Scientist: Which surface of the target does this antibody Fv cover?

Colleague: A patch of helices and loops on an HMA domain-containing protein from Bacillaceae, where a tryptophan and other nonpolar residues lie among aspartates and arginines.

Scientist: Here is the target: METGVFFVKNMSNQQDADKVLNTLLDVWGIGRAEVHLENHQAVFTYDKRMASYQDFQYALIDRGYHAEPVEK

And the starting Fv: VH: QVQLVQSGAEVKKPGSSVKVSCKASGGTFLLPIDHWVRQAPGQGLEYLGYIRLGSGTTNYNEKFKGRVTITADKSTSTAYMELSSLRSEDTAVYYCARGNILISEPGFDYWGQGTMVTVSS VL: DVVMTQSPLSLPVTLGQPASISCRSSQSLLFNGNNNRLYWFQQRPGQSPRRLIYKASELDSGVPDRFSGSGSGTDFTLKISRVEAEDVGVYYCMQLFDYQLTFGQGTKLEIK

Co-folded model of the target and the binder:
């Protein structure tokens, strides 16, 4: 399992946080996900044999969210 | 409505390579994935691998690792499967299939018509 | 590798009678407590495969309701309540749980 972290600039309320969480959980290859509305972060694990972090990023972008990787 | 059209039948000699194309028309997929499956005459379906067209991420069946390469051209909505070092047992119909990789979506939504590859001396 | 085992491999059926096909996986296909990552495909003679069922029991759009899927974890069943002539073909189960997707051997359905 690999770990990904996104900063989601336009996630501004609990409805956004729920939608971000449900989007990450809907991508094939997902492990666990947590969304932290207070600092605009989504943290997740995934199986790199099934997906890359970009697949999760594209899923969020397609749902209208600006997801940028957070290095380390 | 998406349609997948594959390249035509091929006759190849042992030791050579084949590259089969799969072109999509008539729609846009959310997070498209292109799968490749083959079927030897009178036999069942065998999975070869996939490419995630967005990220370019590939994964191959370990049985074919080192011999199969899957690529894509997003501008033409075309995926390609290349199998090298061909043997007579690689004689099969090769299918592409496409769909969404979201868990909530079905996947494997569309199949190409198949491409017969015959490997003989 | 996840091994998918179908039974029977050959299934002769009288028109109008029920048919049942078993698929067993070498490991659980249940994702997240509620999503069995199992598919059923139909391949009619001379045609490409067609998705019938996804998530073990969800019937695809345009598939007649005489088809149904059931089971969870490792044991799955495809049923046809009344076989029609157009149902002749080979039926495959497939798992989409593991990164190395695998098919069952296929079950050839014939009218006797």
């Amino acid at each position: 399992m690999e770990t990904g972290v996104f900063f989601v600039k336009n996630m501004s309320n609990q409805q956004d946080a729920d939608k971000v969480l449900n989007t990450l959980l809907d991508v094939w290859g997902i492990g666990r996900a947590e969304v932290h509305l207070e600092n605009h972060q989504a943290v997740f694990t995934y199986d790199k044999r099934m997906a890359s972090y970009q697949d999760f990023q594209y899923a969020l972008i397609d749902r209208g969210y600006h997801a940028e990787p957070v290095e380390k | 409505q998406v349609q997948l059209v594959q390249s035509g039948a091929e006759v190849k000699k042992p030791g050579s390579s084949v590259k089969v194309s799969c072109k999509a028309s008539g729609g846009t997929f959310l997070l498209p994935i292109d799968h490749w499956v083959r079927q030897a005459p009178g036999q069942g379906l065998e999975y070869l691998g996939y490419i995630r067209l967005g990220s370019g991420t590939t994964n191959y069946n370990e049985k074919f690792k080192g011999r199969v390469t899957i690529t894509a051209d997003k501008s033409t909505s075309t995926a390609y499967m290349e199998l090298s070092s061909l043997r007579s047992e690689d004689t099969a119909v090769y299918y592409c299939a496409r769909g969404n990789i979201l868990i909530s979506e079905p996947g494997f939504d569309y199949w190409g018509q198949g491409t017969m590859v015959t490997v003989s001396s | 590798d996840v091994v998918m085992t179908q039974s029977p491999l050959s299934l002769p059926v009288t028109l109008g009678q029920p048919a049942s096909i078993s698929c067993r996986s070498s490991q659980s296909l249940l994702f997240n407590g509620n999503n069995n990552r199992l598919y059923w495909f139909q391949q009619r003679p001379g045609q490409s495969p067609r998705r019938l069922i996804y998530k073990a029991s969800e019937l695809d759009s345009g598939v007649p309701d005489r088809f149904s899927g059931s089971g969870s974890g490792t044991d799955f069943t495809l049923k046809i309540s009344r076989v029609e002539a157009e149902d002749v073909g080979v039926y495959y189960c497939m798992q989409l749980f593991d990164y190395q997707l695998t098919f069952g051997q296929g079950t050839k359905l014939e009218i006797k």

I'll number each chain sequentially, using H: and L: for the binder's heavy and light chains and no prefix for the target.

Colleague: The structures and all shifts in binding are predictions, not measurements.

Scientist: Round one makes H:R52H and H:G54I in CDR-H2. What happens?

Colleague: The variant is expected to be a weaker binder than the start. H:R52 originally forms a salt bridge with D55, rests against A51 and hydrogen-bonds to the M50 backbone, while H:G54 grazes Y58. The mutant cannot be placed reliably, so its contacts offer no explanation. The start remains our baseline.

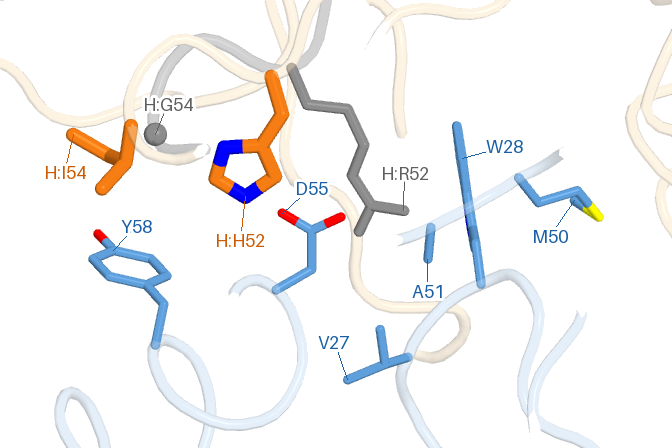
H:R52H and H:G54I near M50, D55 and Y58, with old side chains gray, new ones orange and target residues blue. These views use one predicted model apiece and draw its polar contacts as dashes; the text goes by what most predictions agree on, which may be fewer bonds.

Scientist: What about H:F29S in CDR-H1 with H:R52F?

Colleague: That is expected to be a much stronger binder, and becomes the baseline. H:F52 trades arginine's polar bonds for packing against W28, still touching A51 and D55, and H:L31 reaches D62. Neither residue at H:29 makes steady target contact, so any effect there is probably indirect. This round cannot credit either mutation alone.

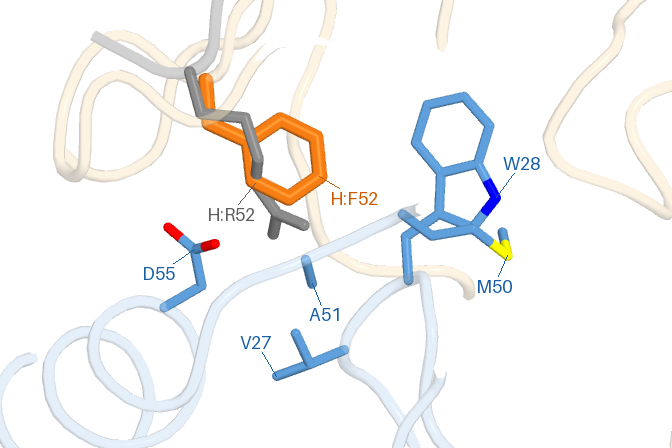
H:R52F beside the target's W28, A51 and D55.

Scientist: And H:Y50D, in CDR-H2?

Colleague: A weaker binder is expected, so tyrosine stays. Its ring lies against W28, and it hydrogen-bonds to the M50 backbone; aspartate only touches M50. H:N59 and L:Y99 also lose their hold on R49, and a few new contacts nearby apparently don't compensate.

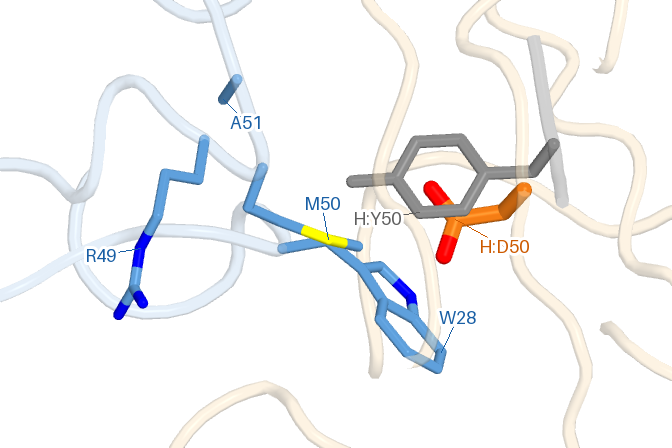
H:Y50D with target residues W28, R49 and M50.

Scientist: Suppose H:Y50W comes with L:D98L in CDR-L3?

Colleague: Then we expect a much weaker binder, and keep neither. Tryptophan also touches only M50, and L:L98 merely brushes the target. Hydrogen bonds to S52 and R49 vanish, as does the contact between L:L101 and W28. Both H:50 replacements suggest that tyrosine's size and hydroxyl suit this spot, though the light-chain mutation may contribute here.

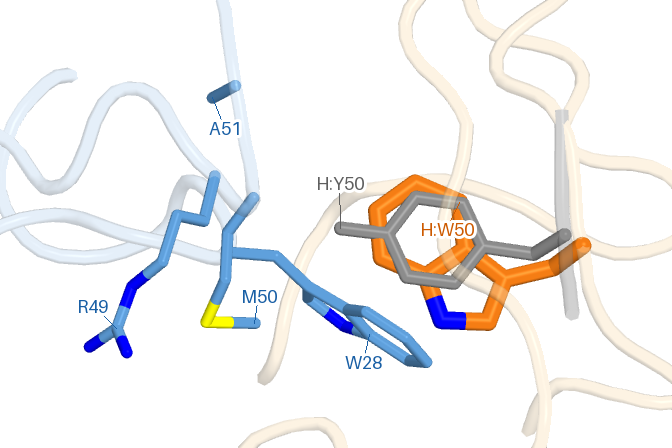
H:Y50W alongside W28, R49 and M50 of the target.

Scientist: How does H:S104K in CDR-H3 fare?

Colleague: It is expected to be a weaker binder and is dropped. Serine hydrogen-bonds to D26 through both backbone and side chain. Lysine still touches D26 but keeps only the backbone bond, and brings its positive charge near R63, which probably repels it.

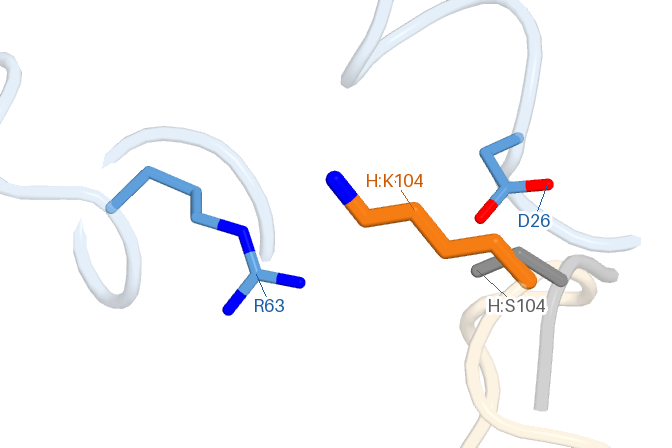
H:S104K with the target's D26 and R63.

Scientist: Next are H:L31G and L:F31S, in each chain's first CDR.

Colleague: Together they are expected to make a much weaker binder, so the baseline stands. H:L31 nestles against Y58, A59 and D62 on a target helix, and glycine has no side chain to do that. L:31 lacks steady contact before and after, which makes the missing leucine the likelier cause.

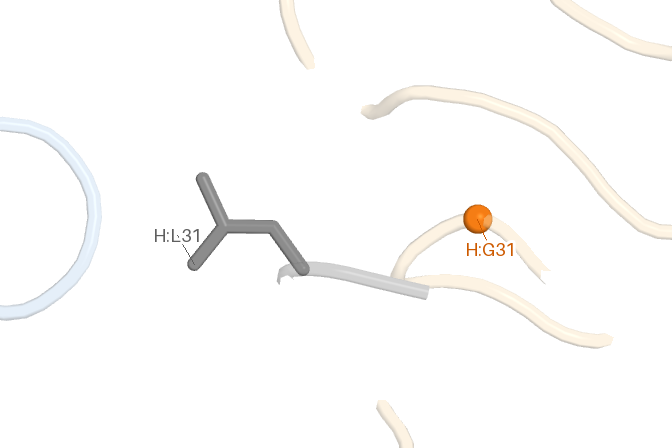
H:L31G, with the old binder overlaid on the new pose and no target residue near enough to draw.

Scientist: What does H:I101F do in CDR-H3?

Colleague: This one is expected to be a stronger binder and is carried forward. Isoleucine touches D55, whereas the larger ring spans both D55 and V27. That broader coverage seems to outweigh losing this residue's backbone hydrogen bond with W28, and H:F52's contact with the same tryptophan.

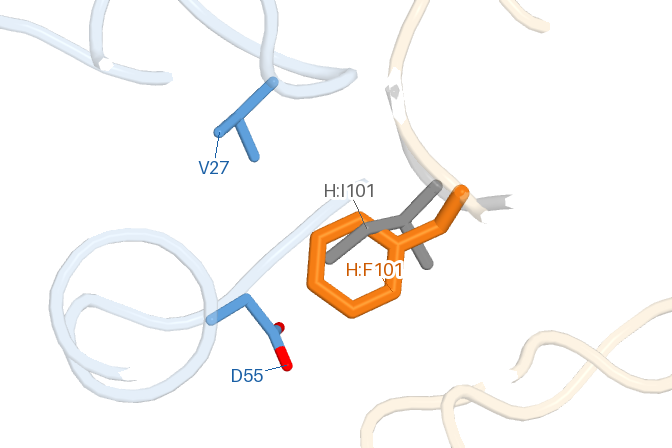
H:I101F next to target residues V27 and D55.

Scientist: And H:L31T combined with H:F101R?

Colleague: The expectation is a much weaker binder, so both are discarded. Arginine gains a salt bridge with D62 but gives up V27 and D55. Threonine retains only Y58 among leucine's partners. The new charge pair apparently cannot repay the lost packing, although the two mutations' effects aren't separated.

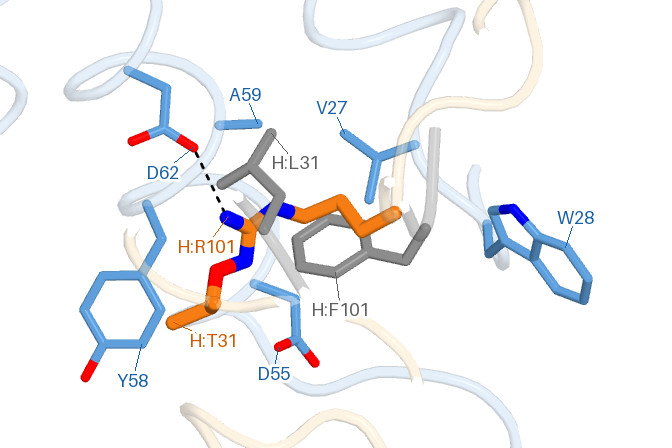
H:F101R and H:L31T amid the target's V27, D55, Y58 and D62.

Scientist: Round nine is H:F52R, which returns to the starting residue.

Colleague: It is expected to be a stronger binder, and is the new baseline. Arginine keeps phenylalanine's contacts with A51 and D55, adding the D55 salt bridge, packing against W28 and hydrogen bonds to the W28 and M50 backbones. H:F101 also gains a backbone bond with W28. This hints that H:F29S drove round two's gain, but H:101 has changed since, so the comparison is imperfect.

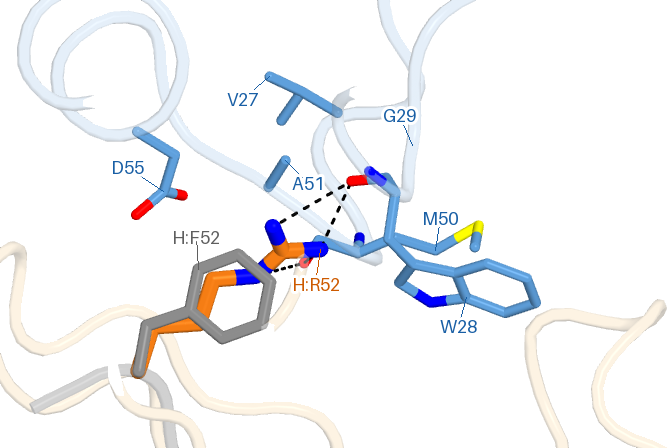
H:F52R among target residues W28, M50, A51 and D55.

Scientist: What comes of L:D98R and L:L101K, both in CDR-L3?

Colleague: A much weaker binder is expected, and neither is retained. In the baseline, L:L101 leans on W28, while L:D98 hardly reaches it. Extra positive charge may be unwelcome beside that ring, but the mutant has no dependable pose to check this against.

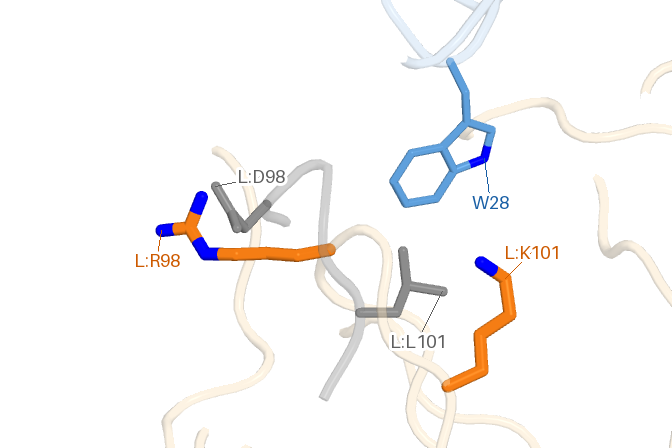
L:D98R and L:L101K with the target's W28.

Scientist: How about H:I103L in CDR-H3 with L:L96N in CDR-L3?

Colleague: The pair is expected to give a stronger binder, and both join the baseline. H:L103 preserves isoleucine's backbone hydrogen bonds to D26 and its fit along D26, V27 and W28. L:N96 still touches W28 and adds a hydrogen bond to it through its own backbone. That bond or a subtly better leucine fit could be responsible.

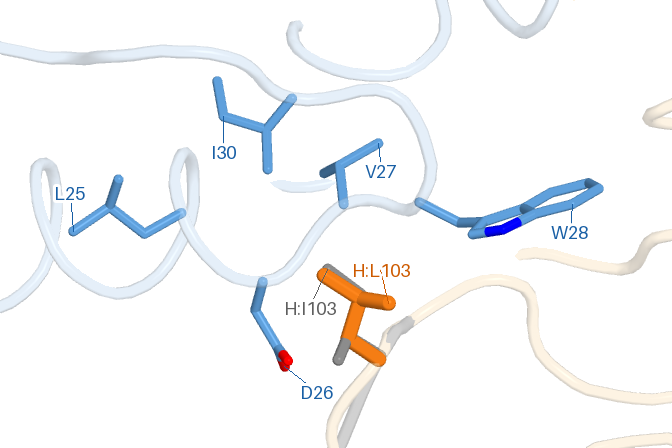
H:I103L along D26, V27 and W28 of the target.

Scientist: Then H:R52A with L:L101I?

Colleague: That design is expected to be a much weaker binder and is set aside. Alanine scarcely reaches D55, forfeiting arginine's salt bridge, hydrogen bonds and packing. L:I101 meets W28 as leucine does, so the loss probably comes mostly from H:52.

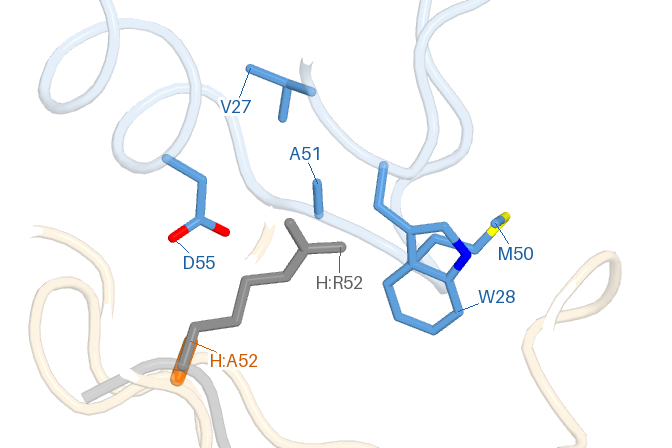
H:R52A with target residues W28, M50 and D55.

Scientist: What happens with H:F101V alone?

Colleague: We expect a much weaker binder, so phenylalanine remains. Valine keeps the backbone bond with W28 but leaves V27 and D55, and H:L31 loses A59 and D62. Taken with isoleucine and arginine, this suggests the position favors a large nonpolar side chain.

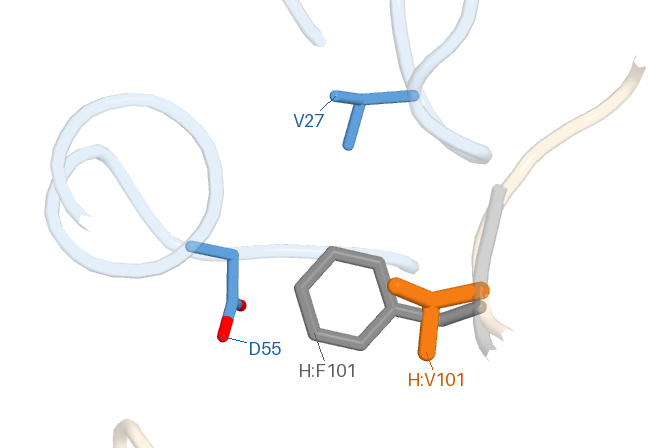
H:F101V near the target's V27 and D55.

Scientist: And L:Y99W in CDR-L3?

Colleague: The swap is expected to yield a weaker binder and isn't kept. Either ring lies against R49 and M50, but only tyrosine hydrogen-bonds to R49. Its hydroxyl plausibly supplies something that extra ring area cannot.

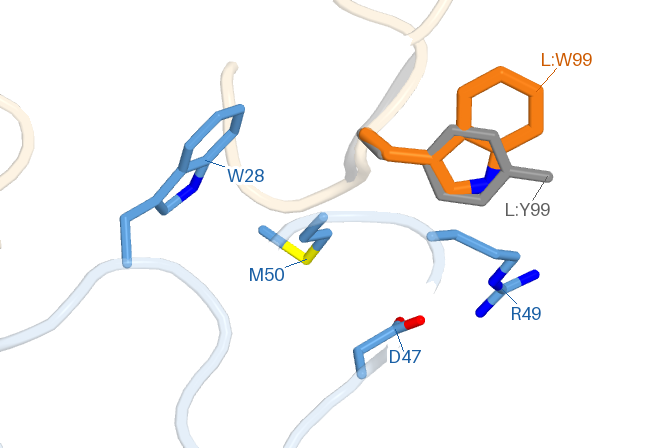
L:Y99W beside target residues D47, R49 and M50.

Scientist: Where does H:S55N in CDR-H2 lead?

Colleague: To what is expected to be a much weaker binder, so serine stays. Asparagine keeps the hydrogen bond to D55 and adds one to S52, so its own contacts don't explain the drop. However, H:Y50 loses packing against M50, H:R52 against W28 and H:T57 against A51. Perhaps the larger side chain displaces its neighbors.

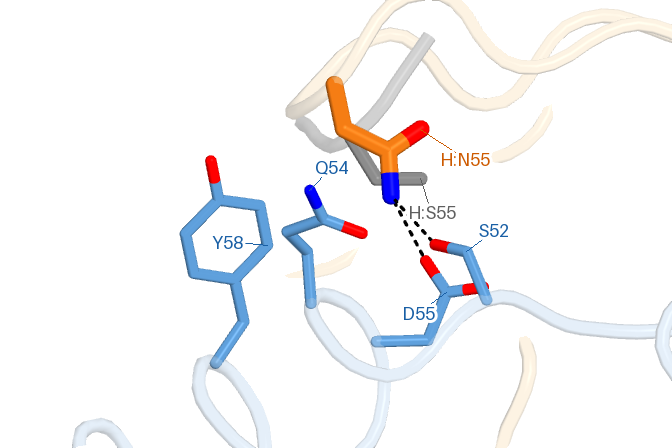
H:S55N with S52, Q54 and D55 of the target.

Scientist: What about H:G54S in CDR-H2 with H:L102I in CDR-H3?

Colleague: This combination is expected to be a much weaker binder, leaving the baseline unchanged. Serine settles against Y58, which glycine only skims. Isoleucine keeps leucine's D26 contact but loses V27, and L:N96 stops packing against W28. Branching nearer the backbone may fit poorly at H:102, or H:54 may need glycine's flexibility; neither is tested alone.

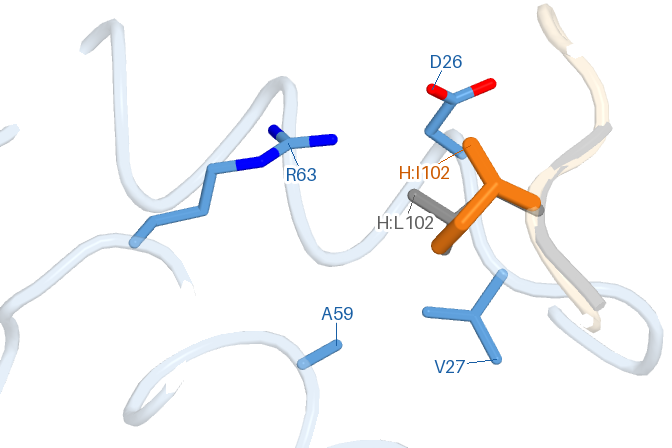
H:L102I near the target's D26, V27, A59 and R63.

Scientist: Which design comes out best overall?

Colleague: The one from round eleven, which is expected to be a much stronger binder than the start and has a confidently predicted interface. It carries H:F29S, H:I101F, H:I103L and L:L96N.

Its sequences are: VH: QVQLVQSGAEVKKPGSSVKVSCKASGGTSLLPIDHWVRQAPGQGLEYLGYIRLGSGTTNYNEKFKGRVTITADKSTSTAYMELSSLRSEDTAVYYCARGNFLLSEPGFDYWGQGTMVTVSS VL: DVVMTQSPLSLPVTLGQPASISCRSSQSLLFNGNNNRLYWFQQRPGQSPRRLIYKASELDSGVPDRFSGSGSGTDFTLKISRVEAEDVGVYYCMQNFDYQLTFGQGTKLEIK

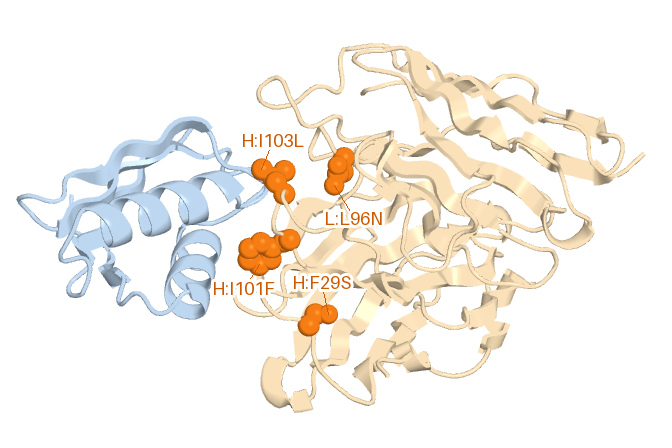
The whole final complex, with the target pale blue, the binder pale orange and side chains that differ from the start as orange spheres.

Scientist: So what does this target want from a binder?

Colleague: The predictions favor a close fit around D26, V27 and W28. CDR-H3 provides it with an aromatic ring at H:101, leucines at H:102 and H:103, a small hydroxyl side chain at H:104 and backbone hydrogen bonds, while L:N96 and L:L101 help surround W28. Around D55, they favor arginine at H:52 for its salt bridge and bonds to the target backbone, and compact serine at H:55. Tyrosines at H:50 and L:99 combine packing with hydrogen bonds to the loop bearing R49 and M50, and leucine at H:31 covers the helix around Y58.

They disfavor lysine near R63, a larger residue at H:55, a smaller one at H:101 and replacing either tyrosine. Paired mutations also caution against trimming H:31 or H:52, or adding positive charge to CDR-L3 beside W28. In these models, an extra polar bond tends not to pay when the surrounding packing is lost.